# Designing a minibinder against a Haliscomenobacter DUF4259 protein

A tryptophan in a loop near the N terminus stands out on the largely acidic binding site of the target, a DUF4259 domain-containing protein from Haliscomenobacter.

Target sequence: MGIWGITNFENDAAVEWVAEFSEKQSIDKIEGLFTDAVEEDEPDAELGAAVLAAAELLAISQGNEPEEFDGALLEDYEIDLESIHEWIDADLINLALNAVEKISQVEDSALRQVWEEEDELDHWLHVVEDLKKRVKG

Starting binder, 85 residues: VDTIEEAAERFYAIRDRARNVRRFSYDEVRALYEETAALYDRLLELRAEAGDISAEVRFLFAVVRIAAKLYGNHLLRHAERRAAQ

The predicted pose of the binder on its target:
């Protein structure tokens, strides 16, 4: 997987997931993704990156954008943030938070291991904590 | 570069070089940013000439734009440090 930055859209897998999601934008795609991550004992880096990207969509749809956010990706793929906002309820938020927690805190998460190997784990966990706060609204 | 495929190869070479961008000097980050920004501008020309809106082209535009912004932010941080000296 190509990773060129520490924030949640600065990698190939996140952009690929947004592109795939854009073709048929449904709550089922997002819920299925989070469920897959929660159930996976050893989530791979591509799954982890997709989870963080989907969680970003939930946060952004609520108006809670990350610092220095460039909306061009979501505009170019015509992501329907209004619909995503309408899908949000407590169950979806809790599922998202559980998936993000799995990706960030489980030792066998491959994405977490990437940042450990780069000696950037603390910085990346700060990025993830910021995401969790913005998802909660 | 004369084709979308050549632009993709160029971007992947830039990205491979940039793995340690946080440790780059000012001149290295500036070169990286300028190459990436020039590639994005060239992609705009190629798209306009070909009228190509395939999924591959959309993906390439997305990743090159994100990378340009990332490297530009690194360059800005370098410039701020130099100004503070």
């Amino acid at each position: 997987m190509g990773i060129w930055g520490i924030t949640n859209f600065e990698n190939d897998a996140a952009v690929e997931w947004v592109a795939e999601f854009s073709e048929k934008q449904s709550i089922d795609k997002i819920e299925g993704l989070f469920t897959d991550a929660v159930e996976e004992d050893e989530p791979d880096a591509e799954l982890g990156a997709a989870v963080l990207a989907a969680a970003e969509l939930l946060a952004i749809s609520q108006g809670n954008e990350p610092e220095e956010f460039d909306g061009a990706l979501l505009e170019d793929y015509e992501i329907d943030l209004e619909s995503i906002h309408e899908w949000i309820d407590a169950d979806l938020i809790n599922l998202a938070l559980n998936a993000v927690e799995k990706i960030s805190q489980v030792e066998d998460s491959a994405l977490r291991q990437v940042w450990e190997e780069e000696d950037e784990l603390d910085h990346w966990l700060h990025v993830v904590e910021d995401l969790k706060k913005r998802v909660k609204g | 570069v004369d084709t979308i495929e050549e632009a993709a190869e160029r971007f992947y070479a830039i990205r491979d070089r940039a793995r340690n961008v946080r440790r780059f000097s000012y001149d290295e980050v500036r070169a990286l940013y300028e190459e990436t920004a020039a590639l994005y501008d060239r992609l705009l020309e190629l798209r306009a000439e070909a009228g190509d809106i395939s999924a591959e082209v959309r993906f390439l535009f997305a990743v090159v734009r994100i990378a340009a912004k990332l490297y530009g932010n690194h360059l800005l941080r370098h410039a701020e440090r130099r100004a503070a000296q």

That tryptophan is W4, and the binder meets it and its surroundings with helices 1 and 3. Each design applies its swaps to the running best, initially the starting binder, and is compared with it. All structures and effects on binding are computed rather than measured, reflecting how a structure prediction model rates the interface.

## 1. N20R

N20R, on helix 1, ranks worse than the starting binder. The asparagine has no consistent partner on the target, while the arginine reaches target E118 and forms a salt bridge. That pairing looks favorable, so the contacts do not explain the drop.

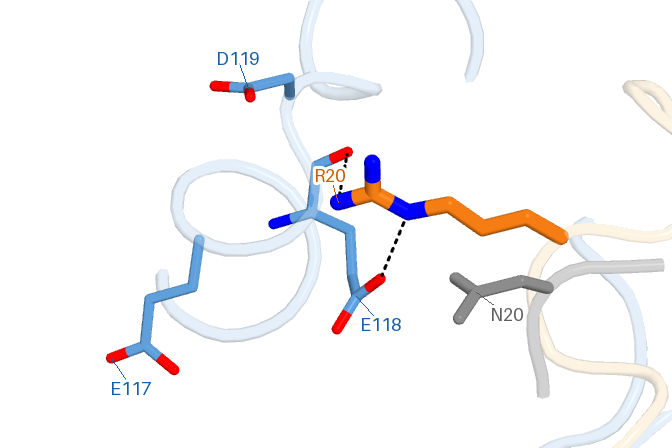
N20R beside target E117, E118 and D119, with the old side chain gray, the new one orange and target residues blue. Here and below, any dashes link polar atoms that lie close in one sampled model; the text follows the consensus of the predictions, so the two can differ.

## 2. V63T

With V63T, on helix 3, the design ranks far worse. The valine rests against target W4 and V15, whereas the threonine variant cannot be placed on the target with confidence. Threonine keeps valine's shape but trades a methyl for a hydroxyl, which may be left against nonpolar surface without a partner.

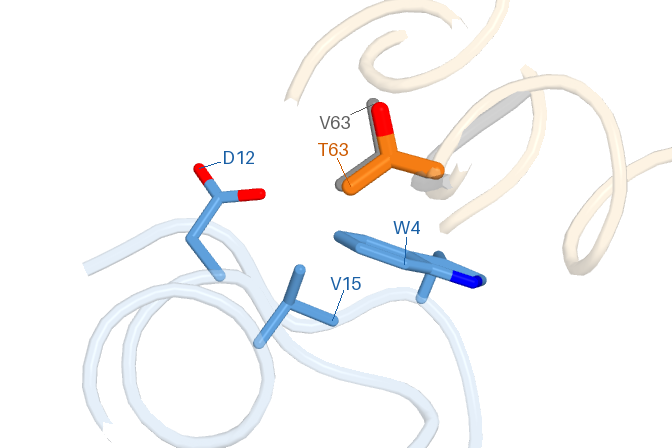
V63T overlaid on the earlier design's pose, with target W4, D12 and V15.

## 3. I66L

I66L also ranks worse. The isoleucine on helix 3 lies against target W4 and E10, and with leucine the binder's placement becomes uncertain. Both side chains are hydrophobic and equal in size, which suggests that the position of the branch matters here.

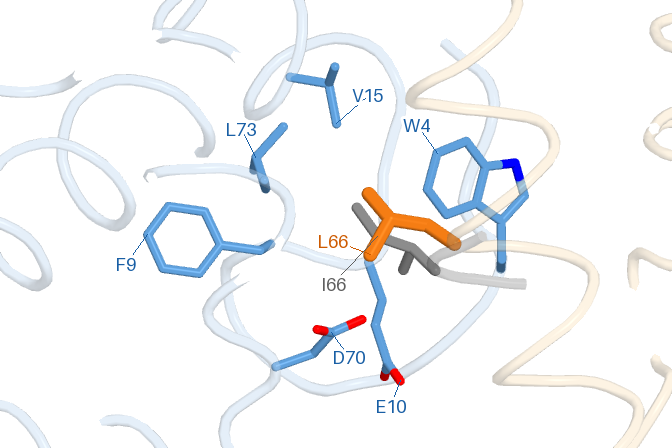
I66L among target W4, F9, E10, V15, D70 and L73.

## 4. R65F

The helix 3 swap R65F ranks far worse. The arginine forms a salt bridge with target D70 and touches target A72; the variant yields no dependable binding arrangement. An uncharged ring probably makes a poor substitute for a cation beside this aspartate.

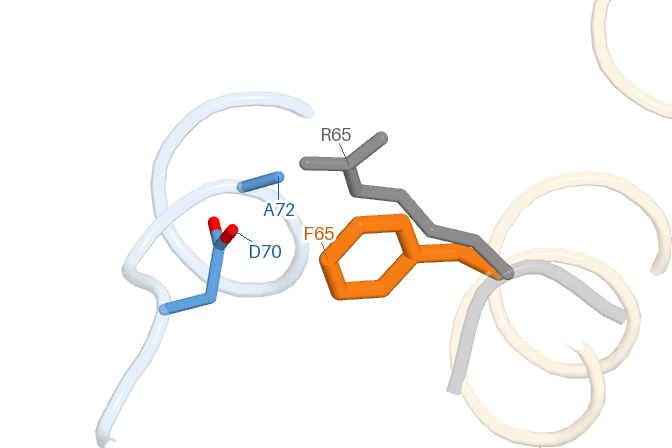
R65F next to target D70 and A72.

## 5. N73R

N73R ranks better and becomes the running best. The asparagine on helix 3 hydrogen-bonds to target E68, while the arginine forms salt bridges with both E68 and E10. Its length and positive charge appear to suit a spot where glutamates from separate target loops come together.

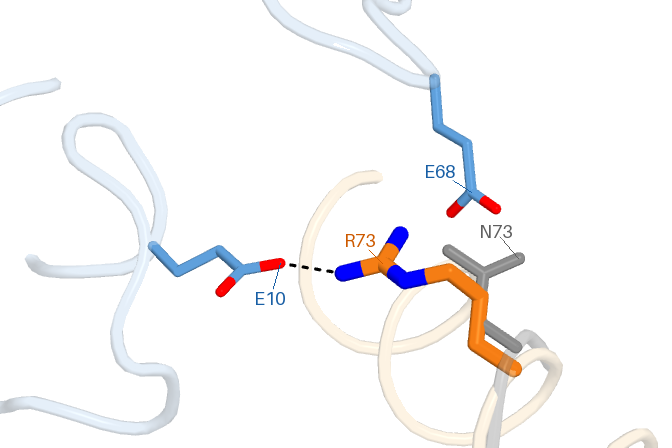
N73R with target E10 and E68.

## 6. L70A

Adding L70A on helix 3 gives a design that ranks better again, and the swap is kept. The leucine contacts target W4 and G5, and the alanine retains W4. Elsewhere, binder A67 now touches W4, binder I66 reaches target D70, and binder R65 pairs with target D76. In exchange, binder R15, R65 and K69 lose their packing against target W4, A72 and D70, respectively. The smaller side chain may let the helix settle more comfortably against the tryptophan's loop.

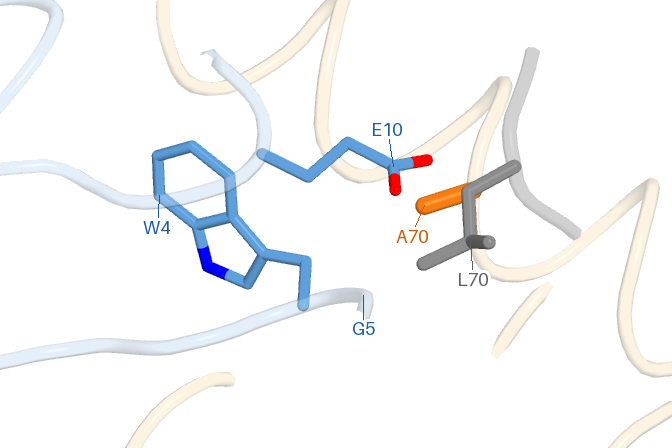
L70A beside target W4, G5 and E10.

## 7. V63A

V63A ranks about level with the running best and is not adopted. The alanine keeps valine's contact with target W4 but no longer reaches target V15. That contact seems dispensable here, hinting that threonine's earlier problem lies in its hydroxyl, although the two swaps are made in different backgrounds.

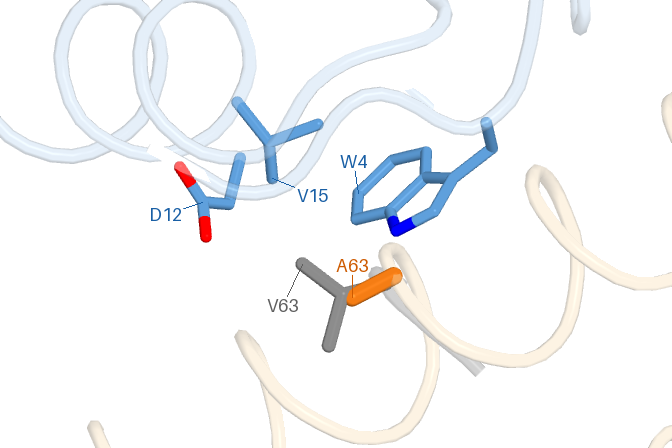
V63A with target W4, D12 and V15.

## 8. F11M/R65K

Together, F11M/R65K rank far worse. On helix 1, the phenylalanine presses against target W4, which the methionine only grazes. On helix 3, the arginine bridges target D70 and D76, while the lysine holds no lasting contact despite having the same charge. Binder I66 also loses target D70. Either swap, or both, could account for the fall.

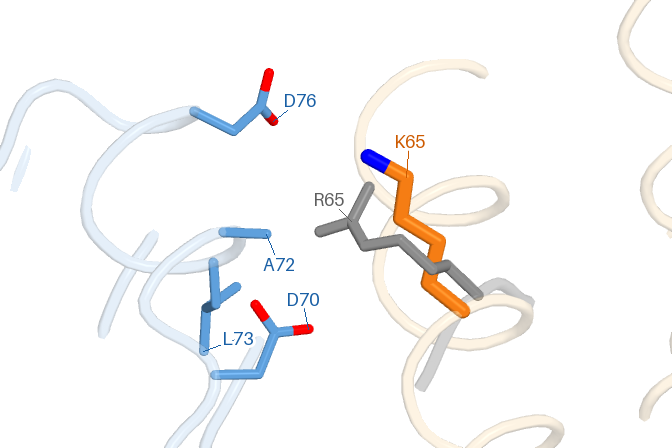
R65K near target D70, A72, L73 and D76.

## 9. F59R

The design carrying F59R ranks far worse. The phenylalanine on helix 3 covers target V15 and E16. Arginine keeps E16 and the backbone hydrogen bond to target Y77, but trades V15 for target A19. Binder I66 comes away from target W4 and D70, even as binder R15, R65 and K69 regain some packing. Despite the nearby glutamate, this spot seems to suit a phenyl ring more than a positive charge.

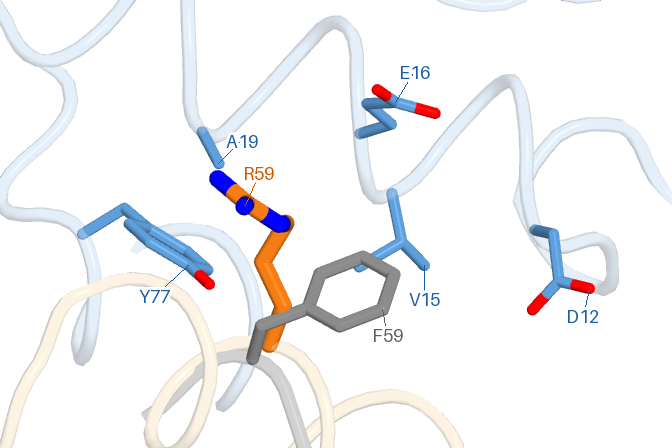
F59R among target D12, V15, E16, A19 and Y77.

## 10. R15E/V63Q

R15E/V63Q ranks better, and both swaps join the running best. On helix 1, position 15 stays against target G2 but exchanges its salt bridge with target D12 for a hydrogen bond to target W4, leaving its negative charge close to D12. The glutamine at 63 keeps W4, gives up target V15 and hydrogen-bonds to D12. Binder R22 also gains packing against target E118. The new hydrogen bonds may outweigh the repulsion, but neither swap can be credited alone.

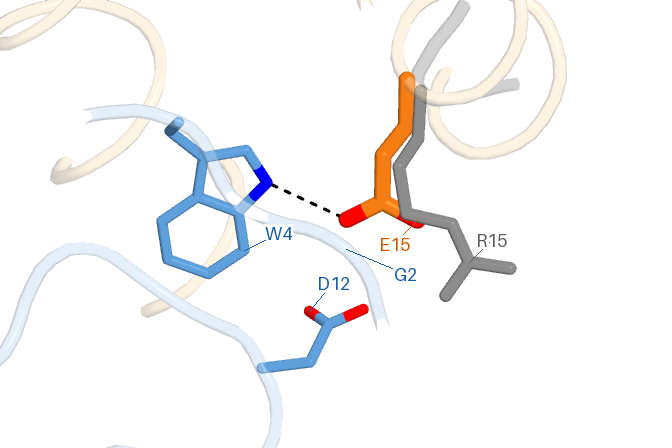
R15E with target G2, W4 and D12.

## 11. R58L

R58L leaves the ranking essentially unchanged, so the arginine stays. In the running best, this helix 3 residue leans on target Y77, and leucine touches both Y77 and target D76. The positive charge apparently contributes little here.

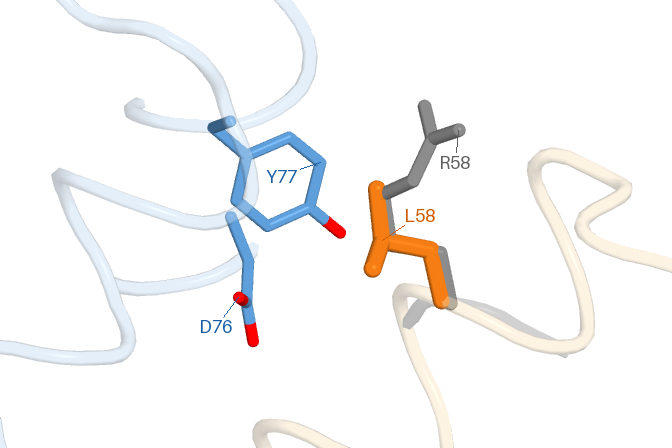
R58L beside target D76 and Y77.

## 12. R22K

The helix 1 swap R22K ranks about the same and is set aside. The arginine lies along target E118 and E120, forming a salt bridge with E118. Lysine moves the salt bridge to E120 and hydrogen-bonds to the backbone of E118. This acidic patch seems able to accommodate either cation.

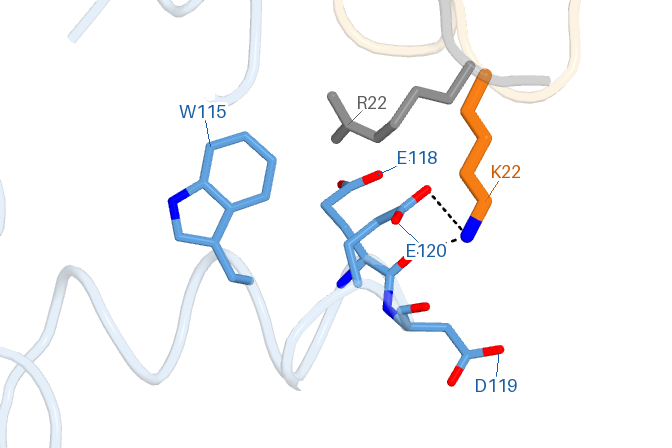
R22K near target W115, E118, D119 and E120.

## 13. F11I

F11I ranks far worse. The phenylalanine's contact with target W4 disappears, and isoleucine finds no stable replacement. Binder E15 shifts its packing from target G2 to W4, binder Q63 loses its hydrogen bond to target D12, and binder R65 loses packing against target D70. This swap isolates position 11 and suggests that a shorter, branched side chain cannot do the ring's job.

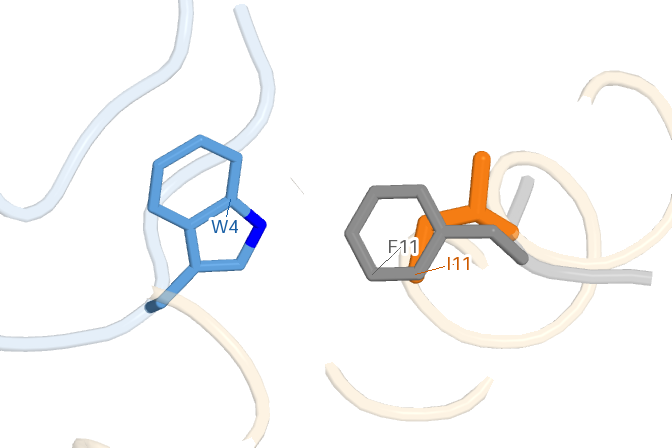
F11I next to target W4.

## 14. F59W

With F59W, the design ranks far worse. Like phenylalanine, the tryptophan contacts target V15 and E16 and keeps the backbone hydrogen bond to target Y77, so its own contacts offer no explanation. Farther away, binder Q63 loses its bond to target D12, binder R22 loses packing against target E118, and binder E15 gains packing against target W4. The larger ring may be nudging the binder out of position.

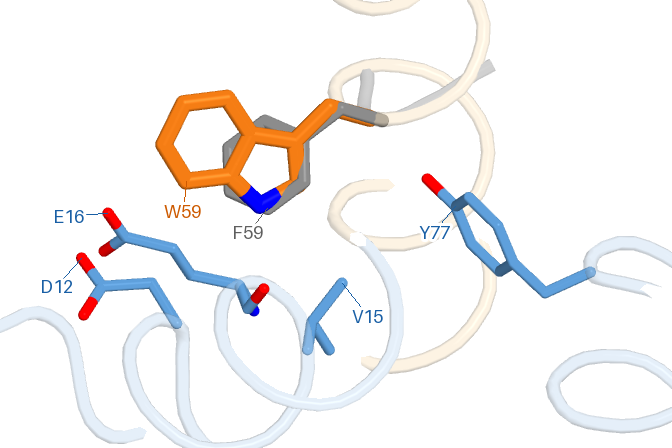
F59W with target D12, V15, E16 and Y77.

## 15. A70R

A70R ranks far worse than the running best. The alanine now sits against target W4 and E10, and the arginine variant has no reliable predicted placement. Although E10 offers an opposite charge, there is probably too little room for so long a side chain, consistent with the gain from L70A.

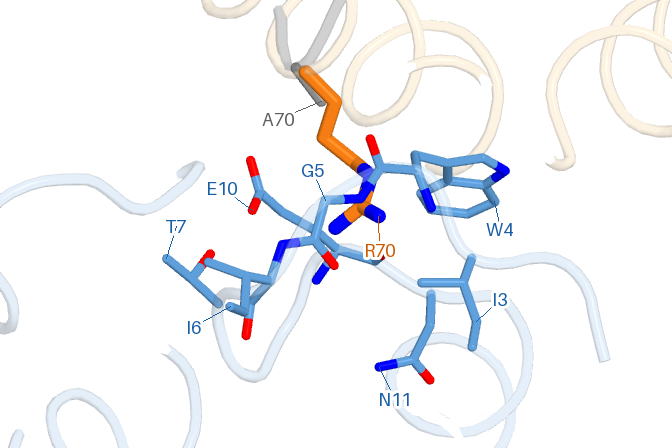
A70R overlaid on the earlier design's pose, with target residues including W4, G5 and E10.

## 16. E15R/R23S

The helix 1 pair E15R/R23S ranks worse. Restoring arginine at 15 keeps target G2 and recovers the salt bridge with target D12, at the expense of the hydrogen bond to target W4. At 23, the arginine's salt bridge with target E118 is lost, and serine makes no regular contact. Because both positions change, the design does not settle which residue is preferable at 15.

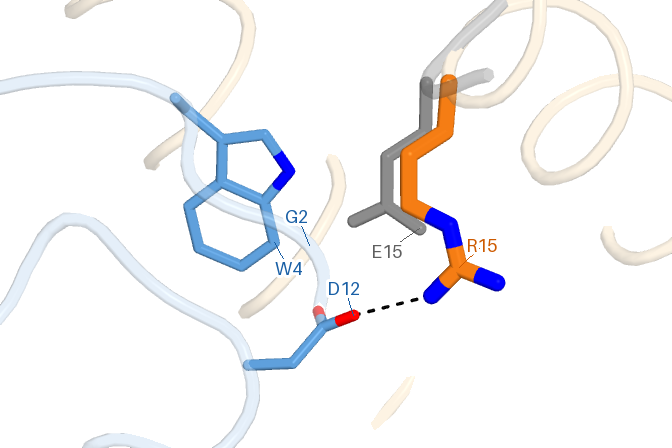
E15R beside target G2, W4 and D12.

## 17. F11L

F11L ranks worse. Leucine fails to hold the phenylalanine's contact with target W4. Among other shifts, binder E15 again moves its packing from target G2 to W4, and binder Q63 loses its bond to target D12. The penalty is smaller than with isoleucine, but hydrophobicity alone appears insufficient, and the reach and flat face of the ring probably matter.

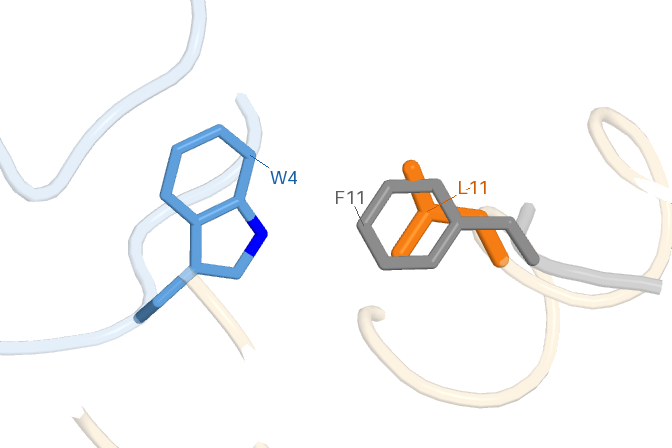
F11L with target W4.

## 18. A70V

The A70V design ranks far worse. Where alanine fits against target W4 and E10, valine leaves the binder's position on the target in doubt. Even modest extra bulk seems to crowd this spot. The starting leucine is larger but branches farther from the backbone, which may explain why it still allows a defined complex.

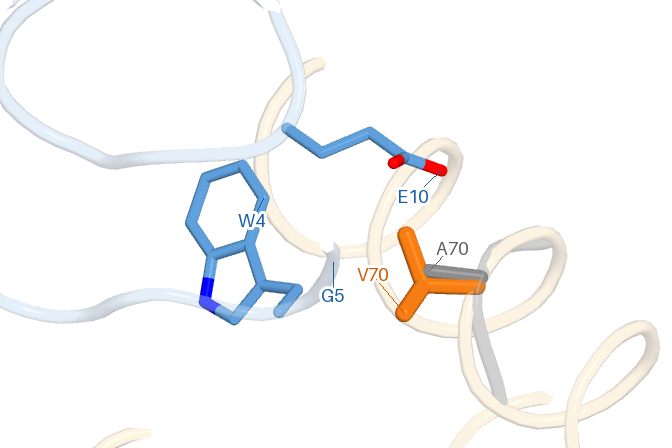
A70V overlaid on the earlier design's pose, with target W4, G5 and E10.

## 19. A62Q

A62Q, on helix 3, ranks about even with the running best and is not kept. The alanine only brushes target V15, L73 and Y77, whereas glutamine rests against L73 and target D76 and hydrogen-bonds to the latter. Binder R58 also engages D76, but binder R65 loses its salt bridge there and its packing against target D70, and binder Q63 loses its bond to target D12. The gains and losses plausibly cancel.

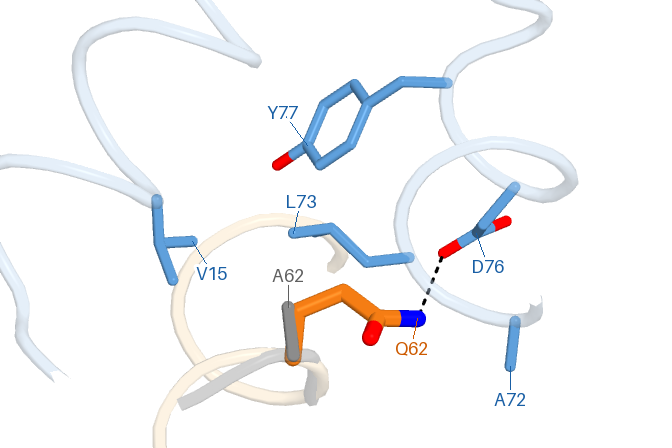
A62Q among target V15, A72, L73, D76 and Y77.

## The overall best

Design 10 is the overall best, carrying R15E/V63Q/L70A/N73R. It ranks far better than the starting binder, and its interface is predicted with confidence.

Final sequence: VDTIEEAAERFYAIEDRARNVRRFSYDEVRALYEETAALYDRLLELRAEAGDISAEVRFLFAQVRIAAKAYGRHLLRHAERRAAQ

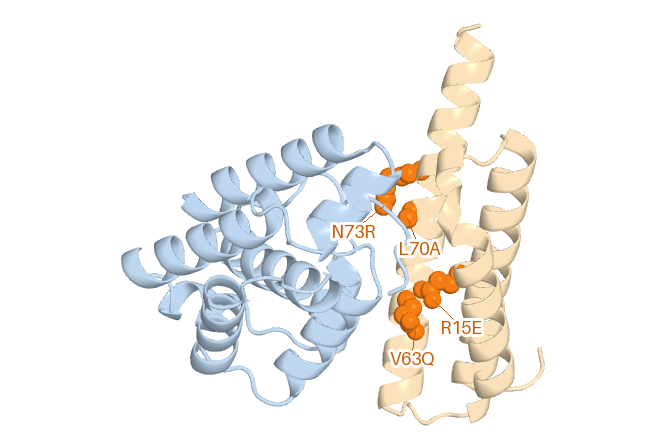
The whole final complex, with the target pale blue, the binder pale orange and side chains that differ from the start as orange spheres.

## What this target wants from a binder

The predictions favor a close fit around target W4, supplied by binder F11, E15, Q63, I66, A67, A70 and Y71. Among the residues tried, they prefer phenylalanine at 11, isoleucine at 66 and a small alanine at 70, along with phenylalanine at 59 over target V15 and E16. Binder E15 and Q63 are favored as a pair, hydrogen-bonding to target W4 and D12.

Around that core, predicted binding benefits from well-placed arginines: binder R73 between target E10 and E68, and binder R65 against target D70 and D76. Binder R23 may help at target E118, though it is never tested alone. There is more freedom at 22, 58 and 62, which accept lysine, leucine and glutamine, respectively.

The predictions argue against extra bulk at 70, aliphatic replacements at 11, arginine or tryptophan at 59, threonine at 63, phenylalanine at 65 and leucine at 66. An added salt bridge is no guarantee either, as N20R shows. Even on this acidic surface, the predictions favor positive charge only at particular positions.